The binder covers a mostly helical surface of a CdiI immunity protein domain-containing protein from Streptomyces. Aromatic and aliphatic side chains form a hydrophobic patch there, bordered by serine, threonine and charged residues. An 84-residue minibinder lays its β-strands and their connecting loops across this surface.

Target sequence: MARIEHFRNFFRVHLDLERGYENTGELRPTLLSFSDSYVKLIREGFEQIMADDAFGPDEYERLTDIEFPDRETLHTYLRDMYDYLFNGAPEQPMPPGY

Starting binder sequence: GLKRTYTLGGVTVRMIEAESGVPFVVASVPEAEADAFAEKLAARARADYPDKRLTVGPHIAPDDNGDVDKFVTYVFVYIRPRNQ

Structure prediction before any mutation:
């Protein structure tokens, strides 16, 4: 199980509003520069929350301070981010309003 | 990928070229040393890339052995084109 604190730290450093804008497009190579075990933790954390039907915008906002309008929009973003980070998609997705 | 390594103040620094072509340097240090090392690493990157814009960003992650109960601070310096 991925630890929630690793998840929060990763999102706050790289995906909050101020840092996400400055580092857009660098998130994948930054993540992959860490140890294989940490990368696995982050990957498994994404898989866990993407599969969690109860995970929604309120919980995501508590982790990241980023507001999503509904569950469907959030899960589409999370899936797009997963594909960017781990499945070779070329573009880093942006959260709503950015 | 990894382009080269060097030593700065006893710490191994990795220079990595991202797929986008924007290089960065990264090293791991204990949290208590991170601010001082970030200044040292940024100063080295300024000397190596005097015409580039630098962005410095610490990040806490498990150590290189993958022990999720043992953390170090990774210090990154991103080497970017000038805004003009």
């Amino acid at each position: 199980m991925a630890r929630i604190e690793h998840f929060r730290n990763f999102f706050r450093v790289h995906l909050d509003l101020e840092r996400g804008y400055e580092n857009t497009g660098e998130l994948r190579p930054t993540l992959l520069s860490f140890s294989d075990s940490y990368v696995k933790l982050i990957r498994e954390g994404f898989e866990q929350i993407m599969a969690d039907d109860a995970f929604g915008p309120d919980e995501y906002e508590r982790l990241t301070d980023i507001e999503f309008p509904d569950r469907e929009t959030l899960h589409t973003y999370l899936r797009d981010m997963y594909d960017y980070l781990f499945n070779g998609a070329p573009e880093q997705p942006m959260p709503p309003g950015y | 990928g990894l382009k080269r390594t060097y030593t700065l103040g006893g710490v191994t620094v990795r220079m990595i070229e991202a797929e986008s072509g924007v290089p960065f340097v990264v090293a791991s240090v204990p949290e208590a040393e991170a601010d001082a090392f970030a200044e040292k690493l940024a100063a080295r990157a300024r000397a190596d890339y005097p015409d580039k814009r630098l962005t410095v960003g610490p990040h806490i992650a498990p150590d290189d052995n993958g022990d999720v109960d043992k953390f170090v601070t990774y210090v990154f310096v991103y080497i970017r084109p000038r805004n003009q």

At the outset, the binder's His59, Ala61, Tyr74 and Phe76 gather around target Phe34, while its Ile16, Ala18 and Phe24 cover target Pro29 and Ser33. Each candidate makes one or more swaps in the template, the best design so far, and is compared with it. All structures and outcomes here are computed predictions, and none has been confirmed by experiment.

## Candidate 1: R14G/H59E

With R14G/H59E, predicted binding is reduced. In the template, Arg14 on strand 2 hydrogen-bonds to the backbone of target Ser33. His59 on strand 4 lies against target Val13, His14 and Phe34 and hydrogen-bonds to Tyr38. The candidate has no reliable placement on the target. Glycine removes a hydrogen-bonding side chain and glutamate brings charge to a largely hydrophobic patch, so either swap could be responsible.

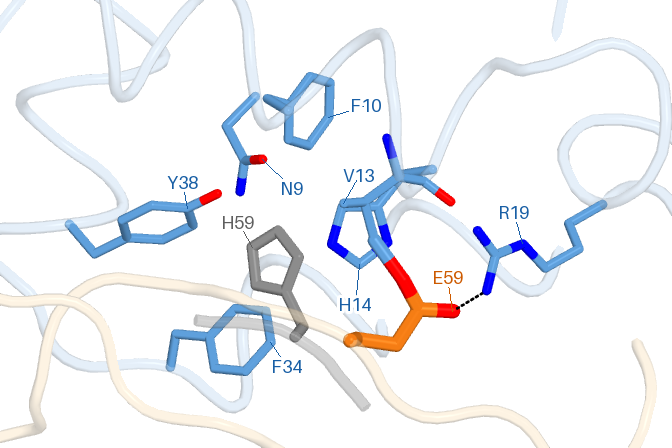
H59E near target Val13, His14, Phe34 and Tyr38, with the old side chain gray, the new one orange and target residues blue. Dashes in these pictures mark polar contacts in a single prediction; the description keeps to bonds found in a majority of the models.

## Candidate 2: Y78W

Y78W ranks lower. Tyr78, on binder strand 5, rests against target Glu26 and hydrogen-bonds to Thr30. Tryptophan remains aromatic but is bulkier and lacks the hydroxyl, which may spoil that fit. Its own contacts are uncertain.

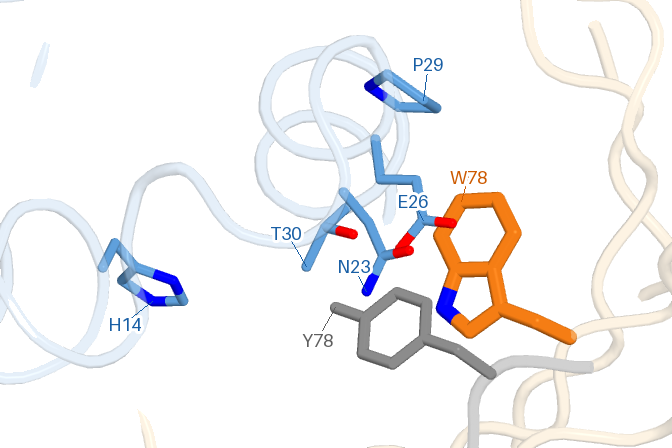
Y78W with target Glu26, Pro29 and Thr30.

## Candidate 3: F24D

F24D is a predicted loss. From strand 3, the binder's Phe24 covers target Pro29 and Ser33. Proline offers a good surface for an aromatic ring, and a short, charged aspartate probably cannot take over that role. No dependable binding arrangement emerges for this candidate.

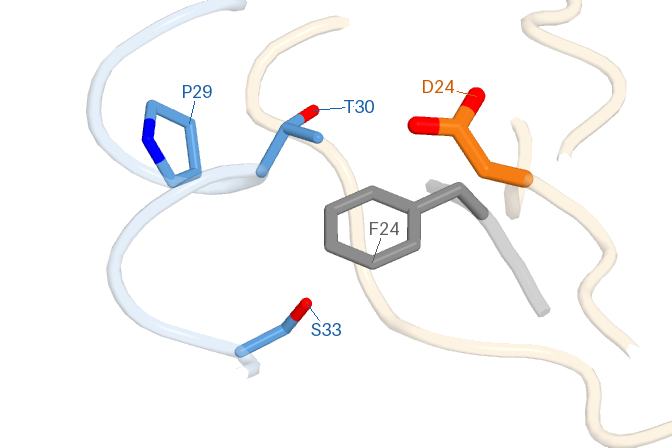
F24D beside target Pro29, Thr30 and Ser33.

## Candidate 4: I16K

The swap I16K comes out behind in the prediction. Ile16 on binder strand 2 sits against target Ser33, whereas the lysine cannot be located with confidence. Replacing a compact, strand-favoring side chain with a flexible, charged one plausibly loosens this contact.

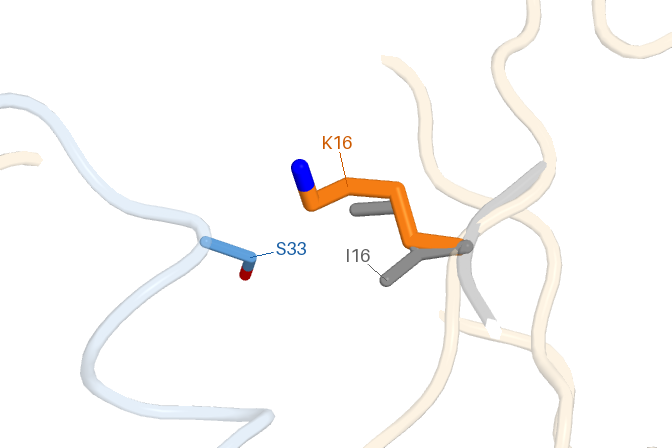
I16K laid onto the template's pose, next to target Ser33.

## Candidate 5: F71L/Y74G

Under F71L/Y74G, the modelled interface deteriorates. Both positions lie on binder strand 5, where Phe71 meets target His6 and Tyr74 meets target Phe34. How the candidate docks is unresolved. Leucine keeps some hydrophobic bulk, while glycine removes a whole side chain and tends to destabilize strands, but their effects cannot be separated here.

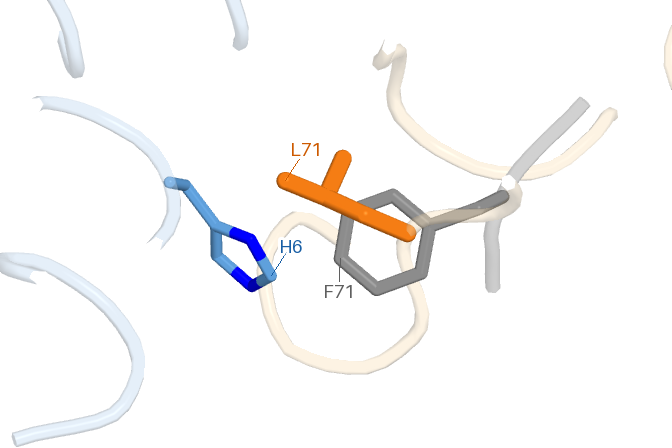
F71L beside target His6.

## Candidate 6: D63E

D63E reduces predicted binding. Asp63 lies in a binder loop and only grazes target Ser35. Glutamate keeps the charge and adds a methylene group, yet the complex is no longer modelled with confidence. So faint an original contact does not explain the loss.

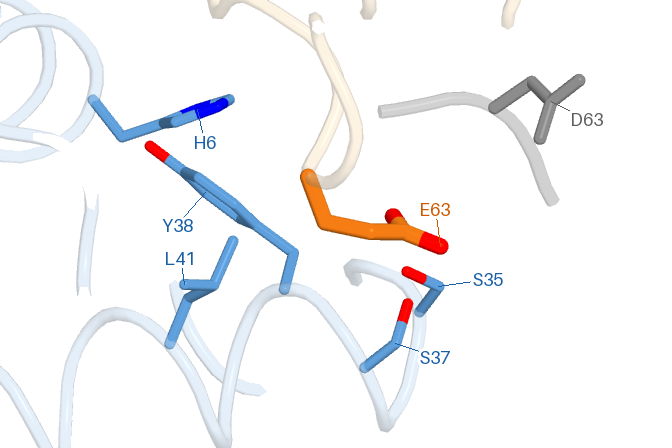
D63E overlaid on the template's pose, near target Ser35, Ser37 and Tyr38.

## Candidate 7: Y78N

Y78N ranks below the template. The binder gives up the tyrosine that contacts target Glu26 and Thr30, and no trustworthy contacts can be assigned to its replacement. Asparagine can form hydrogen bonds but has much less reach. Together with the tryptophan result, this suggests that the site suits tyrosine's particular pairing of ring and hydroxyl.

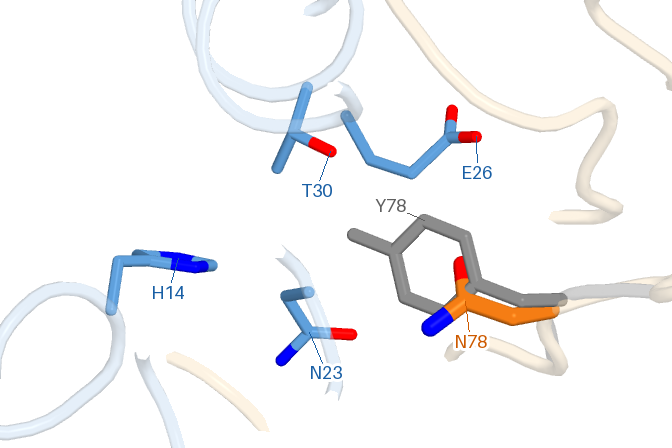
Y78N superimposed on the template's pose, with target Asn23, Glu26 and Thr30.

## Candidate 8: Y74V

A predicted loss follows from Y74V. This swap isolates binder position 74, whose ring leans on target Phe34 in the template. The candidate's placement is uncertain. Because valine is hydrophobic and well suited to strands, the likelier problem is the missing reach or aromatic surface.

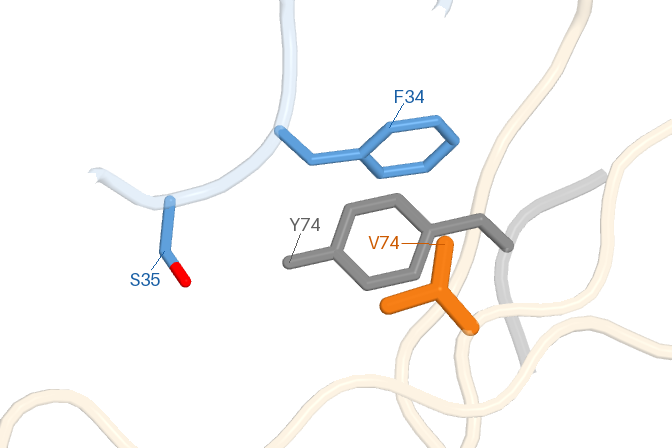
Y74V with target Phe34 and Ser35.

## Candidate 9: F24P/P58A

F24P/P58A falls behind in the prediction. Binder Phe24 had covered target Pro29 and Ser33, while Pro58 on strand 4 had only brushed target Val13. The new contacts cannot be read reliably. Proline at position 24 removes both the ring and a backbone amide hydrogen, which could disturb the sheet, although the alanine may also contribute.

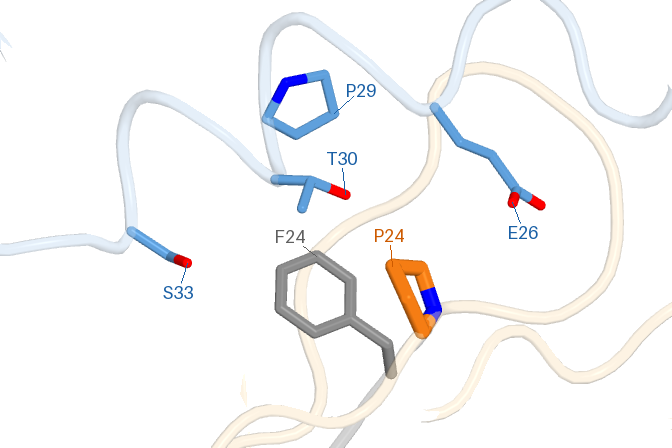
F24P near target Glu26, Pro29, Thr30 and Ser33.

## Candidate 10: Y74K/R80V

The pair Y74K/R80V ranks lower. On binder strand 5, Tyr74 had contacted target Phe34, and Arg80 had lightly touched target Asn23 and Glu26. No clear docking mode is found. Lysine would put a charge beside a hydrophobic ring, and valine would remove a positive charge near an acidic residue. Either might be costly.

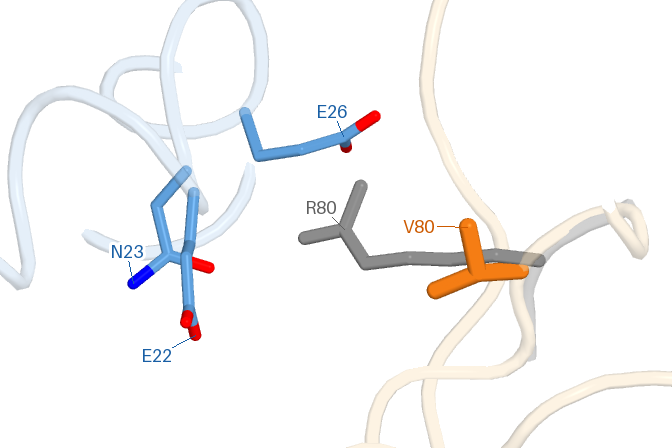
R80V laid onto the template's pose, with target Glu22, Asn23 and Glu26.

## Candidate 11: V22Y/Y74I

With V22Y/Y74I, the modelled interface deteriorates. In the template, loop residue Val22 rests on target Glu26 and Tyr74 on target Phe34, but neither replacement can be placed securely. The result fits the other losses seen when position 74 gives up its ring, though the added bulk in the loop could matter too.

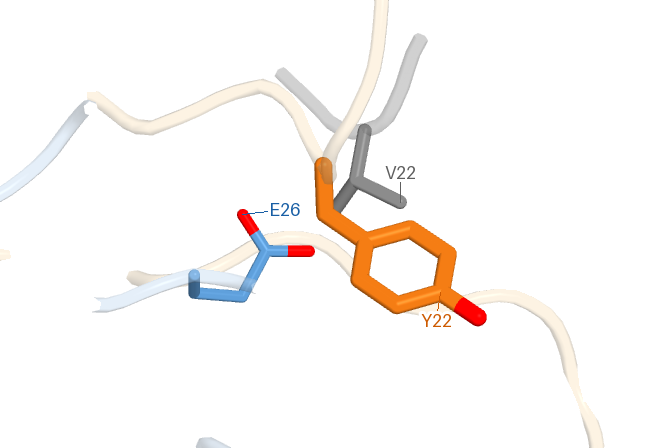
V22Y overlaid on the template's pose, beside target Glu26.

## Candidate 12: D63N

D63N brings a predicted loss. Asparagine is about the size of the binder's aspartate but is neutral, and it leaves the binder's position in doubt. The aspartate's marginal contact with target Ser35 again offers no explanation.

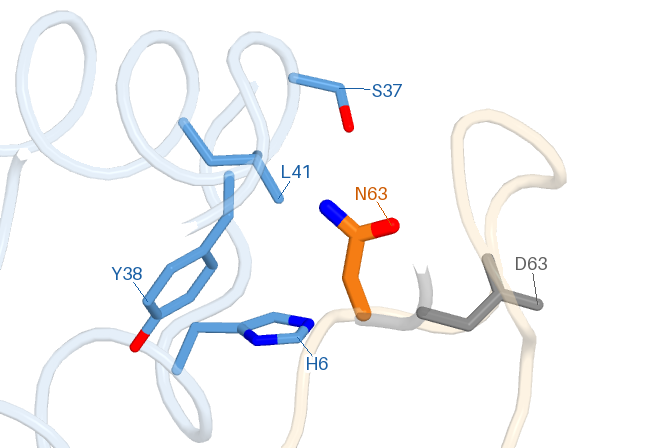
D63N set on the template's pose, near target His6, Ser37, Tyr38 and Leu41.

## Candidate 13: D63Q

For D63Q, predicted binding is reduced. Glutamine changes both length and charge at the binder position near target Ser35, and no convincing complex results. Since glutamate, asparagine and glutamine all rank lower, the loop may depend on a short, negatively charged side chain for its shape. The target contacts do not establish this.

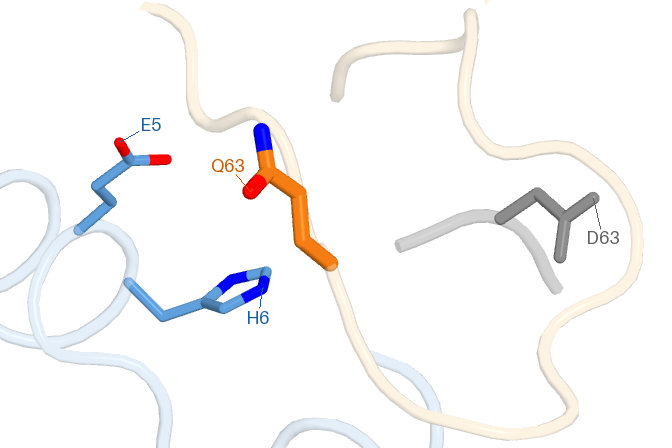
D63Q superimposed on the template's pose, with target Glu5 and His6.

## Candidate 14: R14Y

R14Y comes out behind in the prediction, so the starting design remains the template. Binder Arg14 hydrogen-bonds to the backbone of target Ser33, while the tyrosine's contacts are unresolved. A rigid ring may be unable to position a hydrogen-bond donor where the long, flexible arginine does.

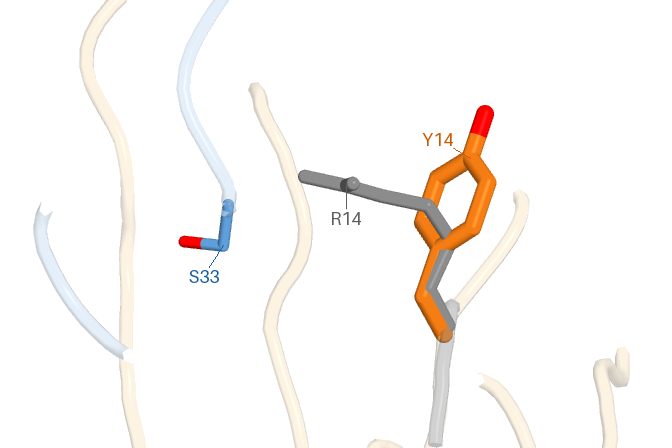
R14Y laid onto the template's pose, beside target Ser33.

## Candidate 15: F76I

F76I gives a large predicted gain and becomes the template. On binder strand 5, Phe76 had contacted target Thr30 and Phe34, and isoleucine keeps only the contact with Phe34. The binder also shifts. Its Phe24 now reaches target Thr30, Pro58 settles against target Val13, and Ile60 meets target His14. Meanwhile, binder His59 draws away from target Val13 and Phe34, and Ala61 also leaves Phe34.

A reasonable inference is that the smaller, β-branched side chain suits the strand and lets the sheet sit better on the helices. The swapped residue itself touches less of the target, which shows why a swap has to be judged across the whole interface.

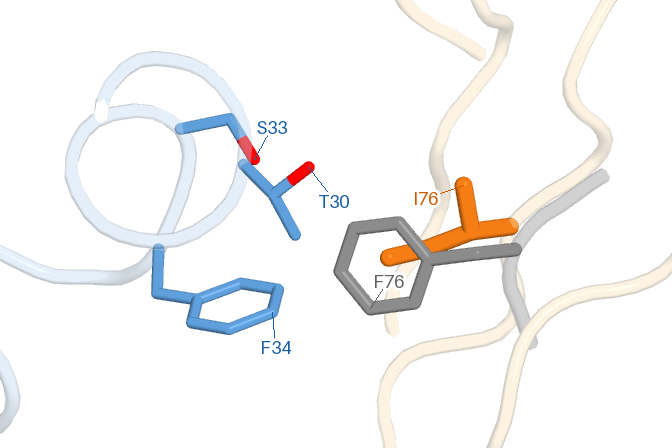
F76I with target Thr30, Ser33 and Phe34.

## Candidate 16: G21N/V22N

G21N/V22N ranks lower than the F76I template and is not kept. In this binder loop, Gly21 had skimmed target Gly25 and Glu26, whereas Asn21 has no consistent partner. Position 22 stays in light contact with target Glu26. Nearby, binder Ser20 loses its hydrogen bond to the backbone of target Gly25, while binder Glu19 gains a salt bridge to target Arg28. The swaps may reshape the loop at a cost that the salt bridge does not repay, but neither is tested alone.

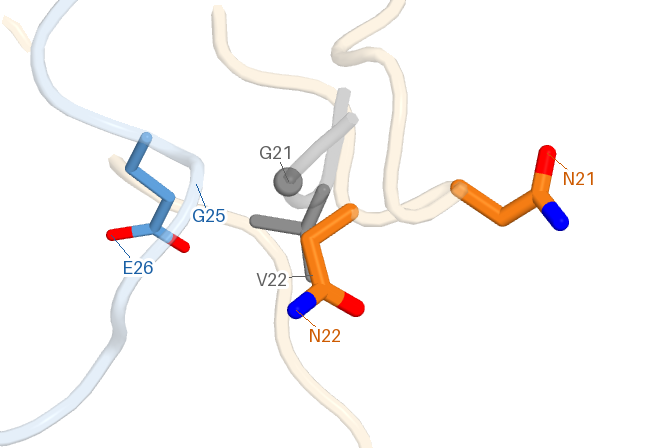
G21N and V22N near target Gly25 and Glu26.

## Candidate 17: G57I/F71V

With G57I/F71V, predicted binding is improved, and both swaps are carried forward alongside F76I. Neither position has a persistent target contact in the template. Now Ile57 on strand 4 lies against target Arg19, whose long side chain offers some nonpolar surface, and Val71 on strand 5 just reaches target His6.

The binder shifts again. Its Arg53 forms a salt bridge with target Glu22, and its His59 regains target Val13 and hydrogen-bonds to His14. In exchange, binder Pro58 leaves target Val13, and Ile60 leaves target His14 and Phe34. Better coverage of the target loop bearing Arg19 and Glu22 may explain the gain, but the credit belongs to the pair.

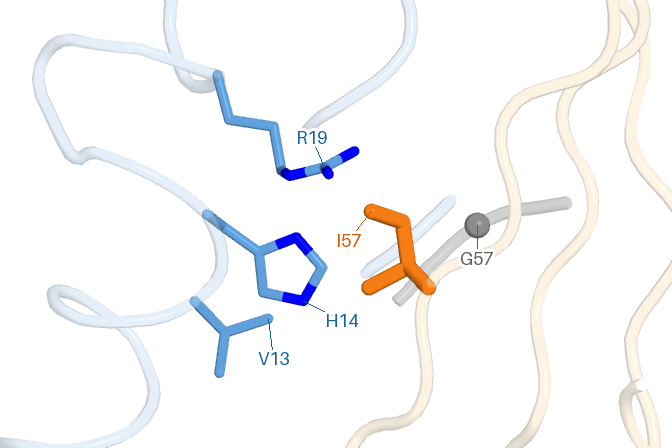
G57I with target Val13, His14 and Arg19.

## What the predictions favor

The best design overall is G57I/F71V/F76I, which ranks far higher than the start and has a confidently predicted interface.

Final binder sequence: GLKRTYTLGGVTVRMIEAESGVPFVVASVPEAEADAFAEKLAARARADYPDKRLTVIPHIAPDDNGDVDKVVTYVIVYIRPRNQ

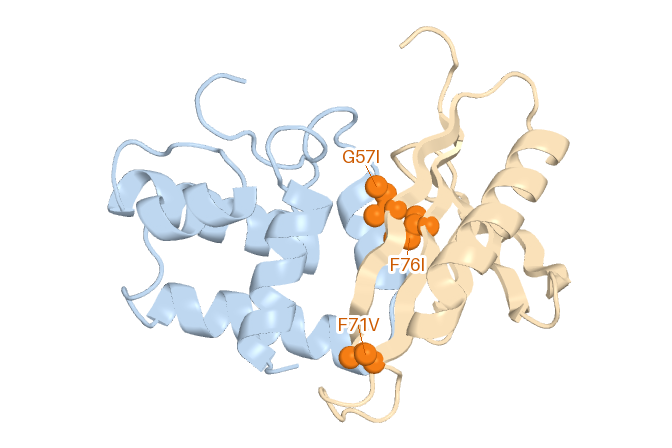
The whole final complex, with the target pale blue, the binder pale orange and the side chains that differ from the start as orange spheres.

The predictions favor a largely hydrophobic center around target Phe34 and Tyr38, supplied by the binder's His59, Ala61, Pro62, Tyr74 and Ile76. Position 74 does best with its aromatic ring, while position 76 does much better with isoleucine than with phenylalanine, the only gain traced to a single swap. His59 combines close packing with hydrogen bonds to target His14 and Tyr38.

Along the target's stretch from Glu26 to Ser33, the favored binder residues are an aromatic Phe24, an aliphatic Ile16, Arg14 for the backbone of Ser33, and Tyr78 for Glu26 and Thr30. At the rim, the best design places Ile57 against target Arg19, hydrogen-bonds Ser20 to target Gly25, and pairs Arg53 and Arg80 with target Glu22 and Glu26, respectively.

The predictions disfavor putting charge in place of the binder's hydrophobic contacts, removing the rings at positions 24 and 74, and exchanging Tyr78 for a bulkier or shorter side chain. They also argue for keeping Gly21 and Val22 over a pair of asparagines, and for leaving Asp63 alone, since even its closest chemical relatives rank lower.